# Tuning a minibinder against the acyltransferase YncA

A phenylalanine stands out in a largely hydrophobic strand of L-amino acid N-acyltransferase YncA from Thalassobaculum. The starting design, an 83-residue minibinder, was modelled with a strand of its own paired against that residue's backbone.

Target sequence: MTLETVRSKPAGLPSTDLPPIVFIPAGAEDIDRLVDLKVAVMRGELERLGRYTPERAREKFVARFSPERTRLIDLDGRFAGCVTVTDHGAHVEIEHLYLTPACHGSGLGSRIMGVLMDEARALGKPIRLTVLNGSPANRFYQRLGFVETERDPIDIQYFWTP

Starting binder: METRTYPLPDENRLVVRITPLPGGRAEAYFEVRNKHDKVLLSMYGPANRKDLDAYIRYFLRAWRKYRRRKRAYNRRHGLPDDQ

Modelled complex:
């Protein structure tokens, strides 16, 4: 008998259709990976709006990065993305919801937003977020029940109440 | 909805919130919180009530893994442990 046999597989997760989502607080060690993720998912839209250089993308992310409010997203032991959630007192703000391309189209974004909306509901607080004008993300949030409150040529602002 | 709380080392605690669903399913939300009530890790996923212990074990393994990585990083950079 080997030690592997003695430890013979802790029971894996039960068979389900959906793997659990693990949220891990970000740290300073994550900033480069998160900048790379932002570039991977946002560059095309930022270029379309005339607002992309690599230096600007990094600078804007770093200036606003708050590891205490930023969660890494792990799915099946793999890095799947991030989200920043800020409680401003009167409302919750969601920003930097970036998912790795491998997770796009999988329903993960809806599941994450479902969790965050449940958290906001438990606090009795509405959610605000901002989306680039022309981004597919606009339809995503609209389907979740977010309502546009303001727009300009660059940004569309959204609001959701529990 | 049901909430269970379990002590963990270093003044941490596991909080499990369970909302029953039809057919013996449940929605479960898992957190590790420190003594200052800061969430150190959380997990959400549908679960069967029969399998809740398996989800707890999975979550605690995930927490121990990330805690080991974080402690190693903090030591390399002269930072305090996250407690």
């Amino acid at each position: 008998m080997t030690l592997e046999t003695v430890r013979s597989k802790p029971a894996g997760l039960p068979s389900t259709d959906l793997p659990p989502i693990v949220f891990i607080p970000a740290g300073a060690e994550d900033i480069d990976r998160l900048v790379d993720l932002k570039v991977a998912v946002m560059r095309g839209e930022l270029e379309r709006l005339g607002r992309y250089t690599p230096e600007r993308a990094r600078e804007k992310f770093v200036a606003r990065f708050s590891p205490e409010r930023t969660r890494l997203i792990d799915l099946d032991g793999r890095f799947a993305g991030c989200v920043t959630v800020t409680d401003h007192g009167a409302h919750v703000e969601i920003e930097h919801l970036y998912l790795t391309p491998a997770c796009h189209g999988s329903g993960l974004g809806s599941r994450i937003m479902g969790v965050l909306m449940d958290e906001a509901r438990a606090l009795g607080k509405p959610i605000r977020l901002t989306v680039l004008n022309g981004s597919p993300a606009n339809r995503f949030y609209q389907r979740l029940g977010f309502v546009e409150t303001e727009r300009d040529p660059i940004d569309i602002q959204y609001f959701w109440t529990p | 909805m049901e909430t269970r709380t379990y002590p963990l080392p270093d003044e941490n605690r596991l909080v499990v919130r369970i909302t029953p669903l039809p057919g013996g399913r449940a929605e479960a939300y898992f957190e590790v919180r420190n003594k200052h009530d800061k969430v150190l890790l959380s997990m959400y996923g549908p679960a069967n009530r029969k399998d809740l212990d398996a989800y707890i074990r999975y979550f605690l393994r995930a927490w121990r893994k990330y805690r080991r990585r974080k402690r190693a990083y903090n030591r390399r950079h002269g930072l305090p442990d996250d407690q």

All structures and effects described here came from computational prediction, and none was confirmed by experiment.

The binder's fourth strand ran along target Ile21 to Ile24, while its helix reached from target Pro10, Leu13 and Pro14 to Glu29. Each variant was built on, and compared with, the best design so far, called the reference.

## 1. Y55R

Tyr55, in the binder's helix, rested on target Leu13 and Pro14. Replacing it with arginine was predicted to weaken binding.

Arg55 lay against target Pro20 instead, and binder Asp51, Tyr58 and Arg61 lost their contacts with target Pro14, Leu13 and Pro10, respectively. The new contact apparently did not make up for releasing this N-terminal stretch, and the starting design remained the reference.

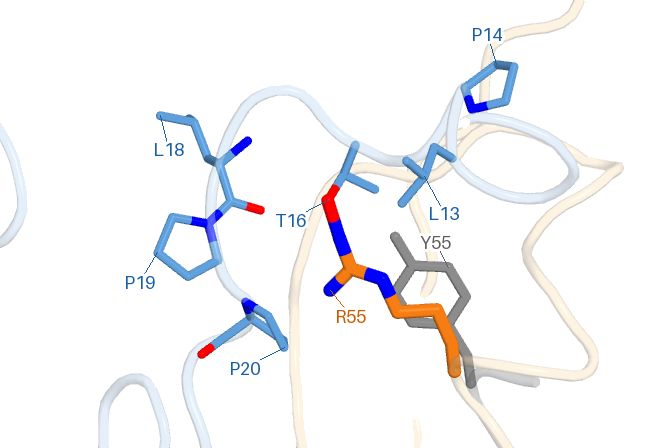
Y55R, with the old side chain in gray, the new one in orange, and target residues including Leu13, Pro14 and Pro20 in blue. The close-ups each come from a single predicted structure, whose polar contacts are dashed; the discussion ignores those that don't recur across predictions.

## 2. S42D and M43L

In the binder's pairing strand, Ser42 formed a backbone hydrogen bond with target Phe23, and Met43 packed against target Pro20 and Val22. With aspartate and leucine in their places, the modelled interaction became much weaker.

No reliable binding pose emerged, and the pair was dropped. Aspartate is a poor strand former and leucine differs in shape from methionine, but this variant could not separate their effects.

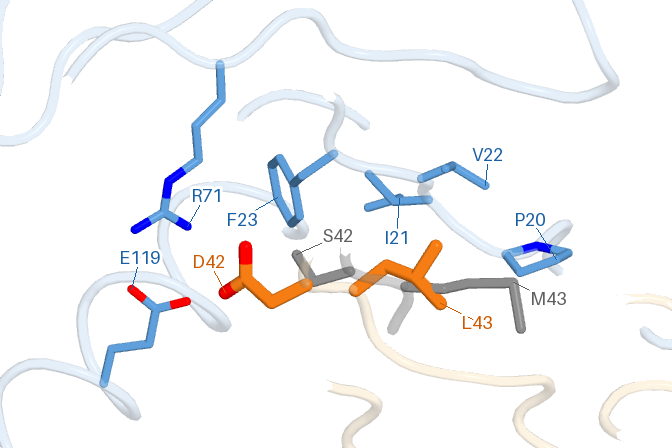
S42D and M43L, laid onto the earlier design's pose, beside target Pro20, Ile21, Val22 and Phe23.

## 3. Y55V and Y66N

This variant changed two tyrosines in the binder's helix: Tyr55, on target Leu13 and Pro14, and Tyr66, on target Ile24. It underperformed in silico and was set aside.

The binder adopted a different pose, in which Val55 only grazed target Ile21 and Val22, while Asn66 still met Ile24. Smaller side chains may have covered these nonpolar surfaces less well, though neither substitution could be blamed individually.

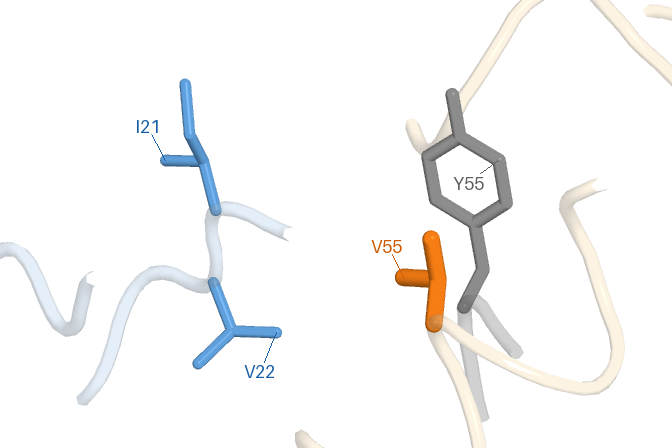
Y55V near target Ile21 and Val22, with the old binder laid onto the new pose.

## 4. Y55F

Phenylalanine kept the ring of binder Tyr55, which touched target Leu13 and Pro14, and removed only its hydroxyl. The substitution was expected to reduce affinity sharply.

The variant could not be placed on the target with confidence and was discarded. Tyr55 had shown no hydrogen bond to the target, so the contacts did not explain so large an effect.

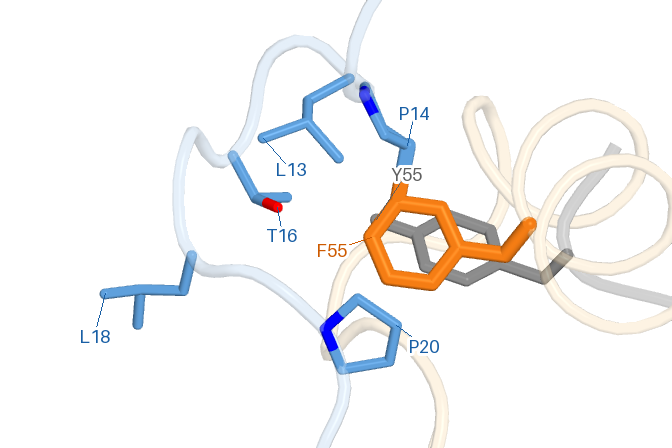
Y55F with target Leu13, Pro14, Thr16, Leu18 and Pro20.

## 5. M43Y

Binder Met43, which lay across target Pro20 and Val22, became tyrosine. Predicted binding weakened greatly, and methionine stayed.

The complex had no dependable pose. A rigid aromatic ring may have been unable to fit where the flexible methionine chain had settled.

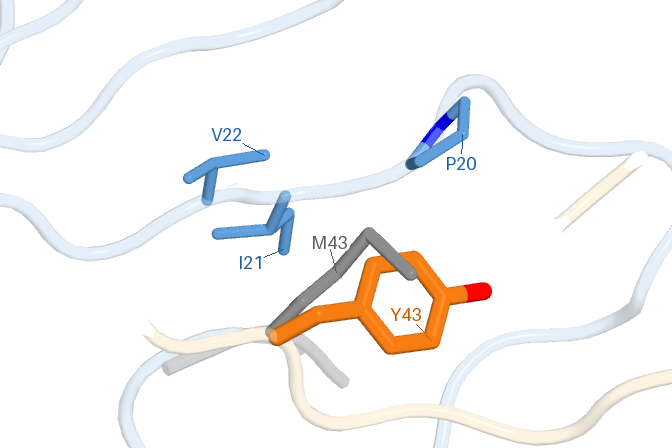
M43Y beside target Pro20, Ile21 and Val22.

## 6. M43L

Here leucine alone replaced binder Met43 over target Pro20 and Val22. The variant fell far behind the reference in silico and was not kept.

Leu43 retained Pro20 but lost Val22, and the pose shifted, moving binder Tyr55 from target Leu13 toward Pro20. Since both leucine and tyrosine fared badly, this spot probably needed methionine's slender, unbranched shape as well as its hydrophobicity. M43L could also have accounted for the second variant's result, leaving the effect of S42D unknown.

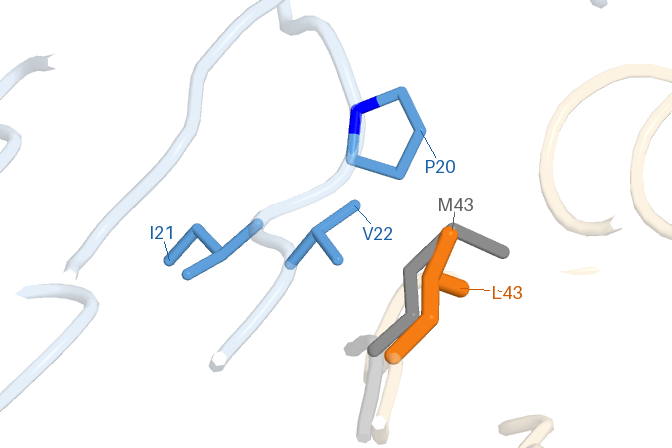
M43L beside target Pro20, Ile21 and Val22.

## 7. Y58K

Tyr58, on the binder's helix, leaned on target Leu13. A lysine there was predicted to weaken binding severely.

No trustworthy pose remained to inspect. Trading a broad ring for a flexible, charged chain plausibly removed useful nonpolar packing, and the reference kept its tyrosine.

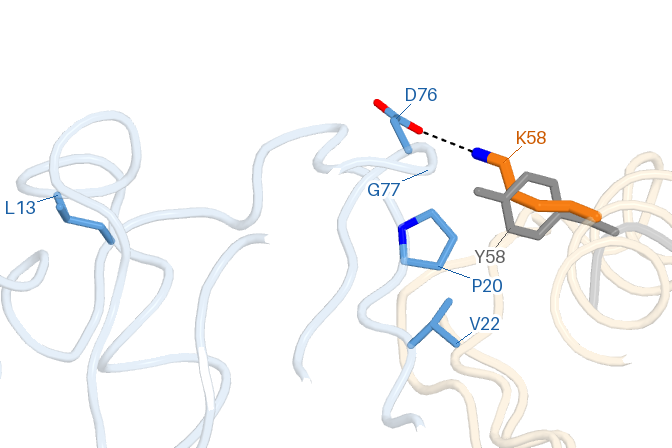
Y58K with target Leu13, Pro20, Val22, Asp76 and Gly77.

## 8. Y44A and Y55R

Binder Tyr44 hydrogen-bonded through its backbone to target Ile21 and packed on target Val115, while binder Tyr55 touched target Leu13 and Pro14. Changing them to alanine and arginine, respectively, strengthened the modelled interaction, and this variant became the reference.

Ala44 preserved both the backbone bond and the Val115 contact. Arg55 again moved to target Pro20, with the same losses along the N-terminal stretch as in the first variant. Because Y55R alone had underperformed, Y44A made the difference in this background, although it was never tried by itself. A small side chain may have let the strand sit more comfortably beside Val115.

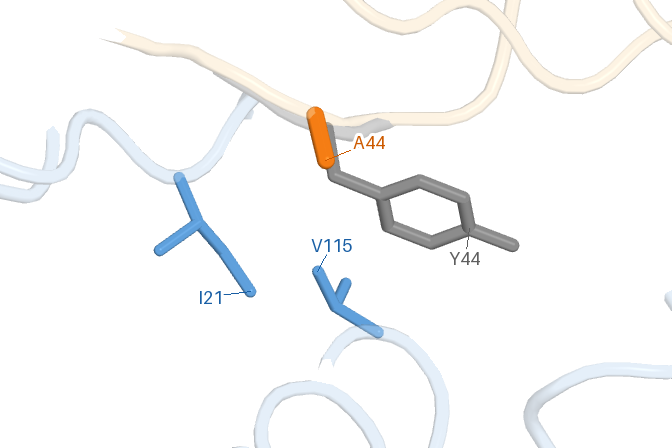
Y44A beside target Ile21 and Val115.

## 9. A62R

Ala62, in the binder's helix, had no consistent contact with the target. Arginine at this position was expected to enhance affinity, and it was carried forward.

Arg62 formed a salt bridge with target Asp74. Its long, positively charged side chain probably helped by reaching a carboxylate that alanine had left unused.

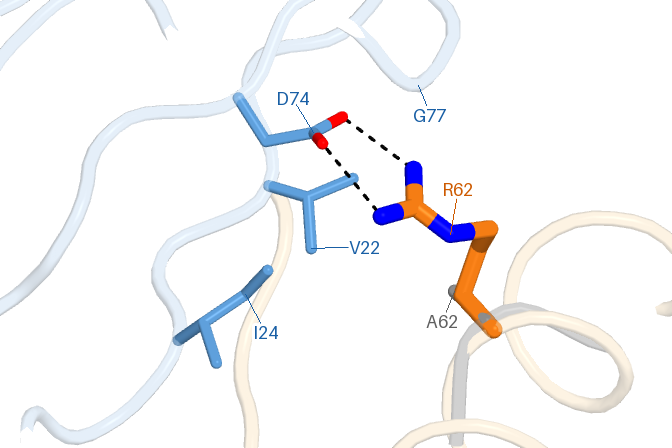
A62R with target Val22, Ile24, Asp74 and Gly77.

## 10. G45A and R62Q

Binder Gly45 only brushed target Pro20 and Arg111, whereas binder Arg62 paired with target Asp74. Substituting alanine and glutamine, respectively, left predicted binding essentially unchanged, so the reference stood.

Gln62 gave up the salt bridge and just skimmed target Val22, and binder Ala44 lost target Val115. Meanwhile, Ala45 packed against target Pro20, and binder Pro46 against target Leu18. The added packing may have offset the losses, but neither substitution was tested alone.

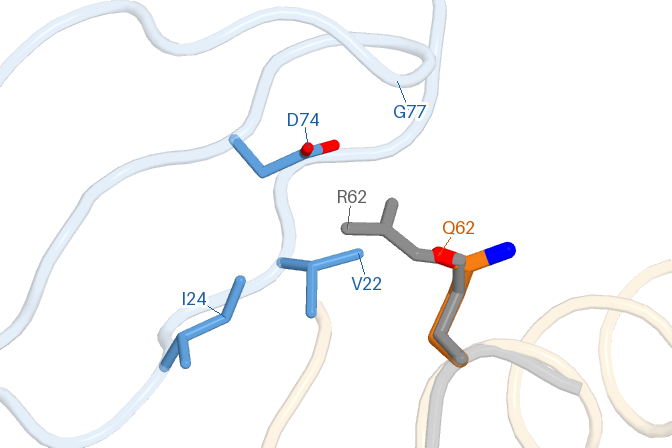
R62Q with target Val22, Ile24, Asp74 and Gly77.

## 11. A44P

Proline replaced binder Ala44, which bonded to the backbone of target Ile21 and touched target Val115. The modelled interaction got weaker, and alanine was retained.

Pro44 still met Val115, but the backbone hydrogen bond disappeared, most likely because proline has no amide hydrogen to donate. The pose shifted, and binder Tyr29 lost its packing on Val115 and its hydrogen bond to target Asp118. Binder Arg62 gained contact with target Gly77, while binder Arg69 came near the similarly charged target Arg33.

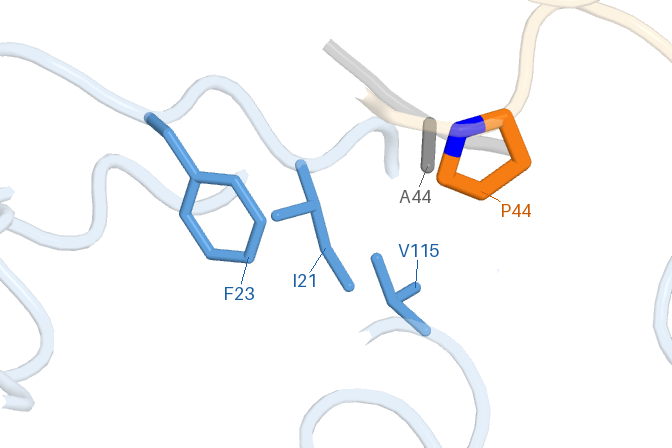
A44P with target Ile21, Phe23 and Val115.

## 12. A44V and R55E

Binder Ala44, against target Ile21 and Val115, became valine, and binder Arg55, on target Pro20, became glutamate. Together the substitutions were expected to reduce affinity, and neither was adopted.

Val44 kept the backbone bond and the Val115 contact and added packing on Ile21, but Glu55 found no lasting partner and the pose moved. Extra bulk at 44, the lost Pro20 contact at 55, or both could have been responsible.

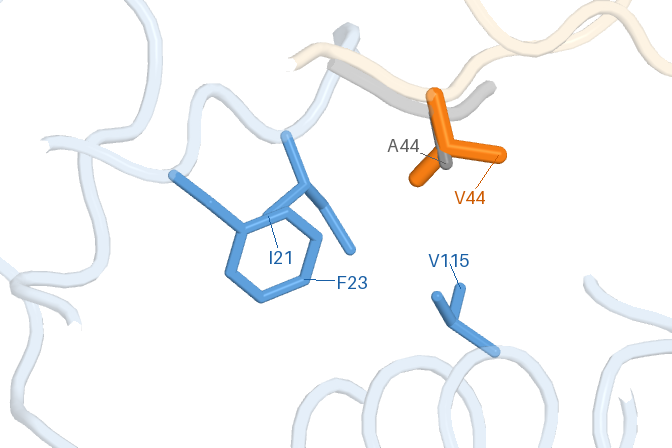
A44V with target Ile21, Phe23 and Val115.

## 13. R62E

This substitution reversed the charge of binder Arg62, the salt-bridge partner of target Asp74. The variant underperformed the reference in silico, so arginine stayed.

Glu62 placed its negative charge close to Asp74, probably turning attraction into repulsion. Elsewhere, binder Tyr29 switched its hydrogen bond from target Asp118 to Glu119, and binder Pro46 packed on target Leu18. The outcome supported charge pairing as the reason A62R had helped.

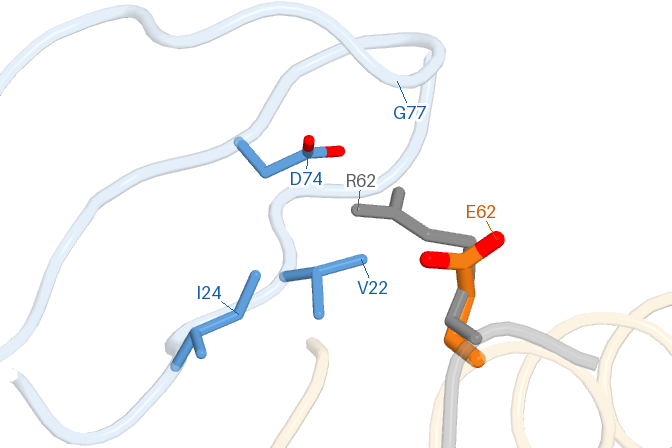
R62E with target Val22, Ile24, Asp74 and Gly77.

## 14. Y73F

Tyr73, late in the binder's helix, lay against target Glu29. Changing it to phenylalanine made no appreciable difference to predicted binding, and the reference was unchanged.

Phe73 packed on Glu29 too, suggesting that the hydroxyl contributed little. Binder Tyr29 again exchanged target Asp118 for Glu119 as its hydrogen-bond partner, this time without evident cost.

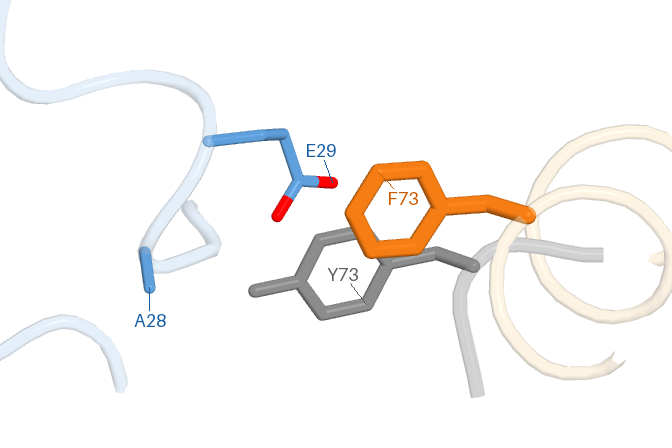
Y73F beside target Ala28 and Glu29.

## 15. P46V

Pro46, in the binder's pairing strand, made only glancing contact with target Leu18 and Arg111. Valine in its place was predicted to strengthen binding, and the variant became the reference.

The contacts did not explain the gain: Val46 had no stable target partner, and the only addition brought binder Glu27 near the similarly charged target Asp118. Valine suits strands better than proline does, so the benefit may have come from within the binder's own fold.

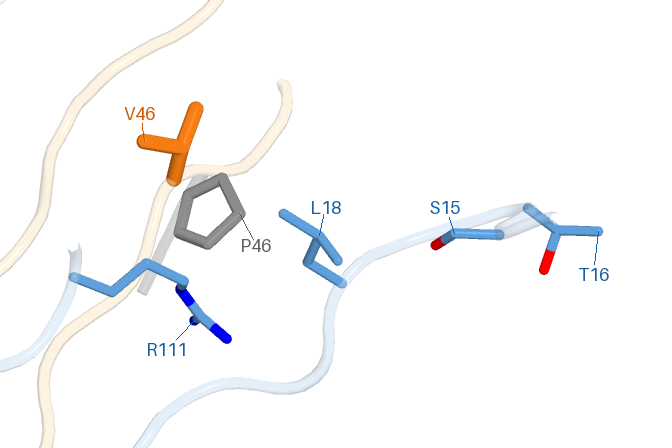
P46V with target Ser15, Thr16, Leu18 and Arg111.

## The final design

The best design carried Y44A, P46V, Y55R and A62R. It far outperformed the starting binder in silico, and its interface was predicted with confidence.

Final binder: METRTYPLPDENRLVVRITPLPGGRAEAYFEVRNKHDKVLLSMAGVANRKDLDARIRYFLRRWRKYRRRKRAYNRRHGLPDDQ

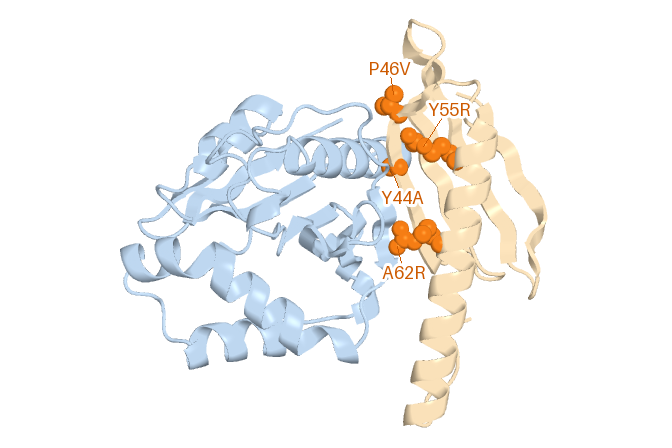
The final complex, with the target in pale blue, the binder in pale orange, and side chains that differ from the start as orange spheres.

## What the predictions favored

The modelled interface centered on strand pairing, with binder Ser42 and Ala44 bonded to the backbones of target Phe23 and Ile21. The predictions favored flexible methionine at 43 over target Pro20 and Val22, small alanine at 44 beside target Val115, and valine over proline at 46. Binder Leu41 covered target Val22 and Ile24, and binder Tyr29 engaged target Val115 and Asp118, though these were never varied.

Along the helix, the predictions favored arginine at 62 opposite target Asp74, and tyrosine over lysine at 58. Binder Tyr58 ended up on target Pro20 alongside Arg55, which came through only in combination with Ala44. Binder Tyr66 covered target Ile24 and Pro25, while target Glu29 took a salt bridge from binder Lys70 and accepted either tyrosine or phenylalanine at 73.

The changes to avoid, by these predictions, were leucine or tyrosine at 43, proline at 44, lysine at 58 and a negative charge at 62. Even the conservative phenylalanine at 55 was strongly disfavored in the starting background.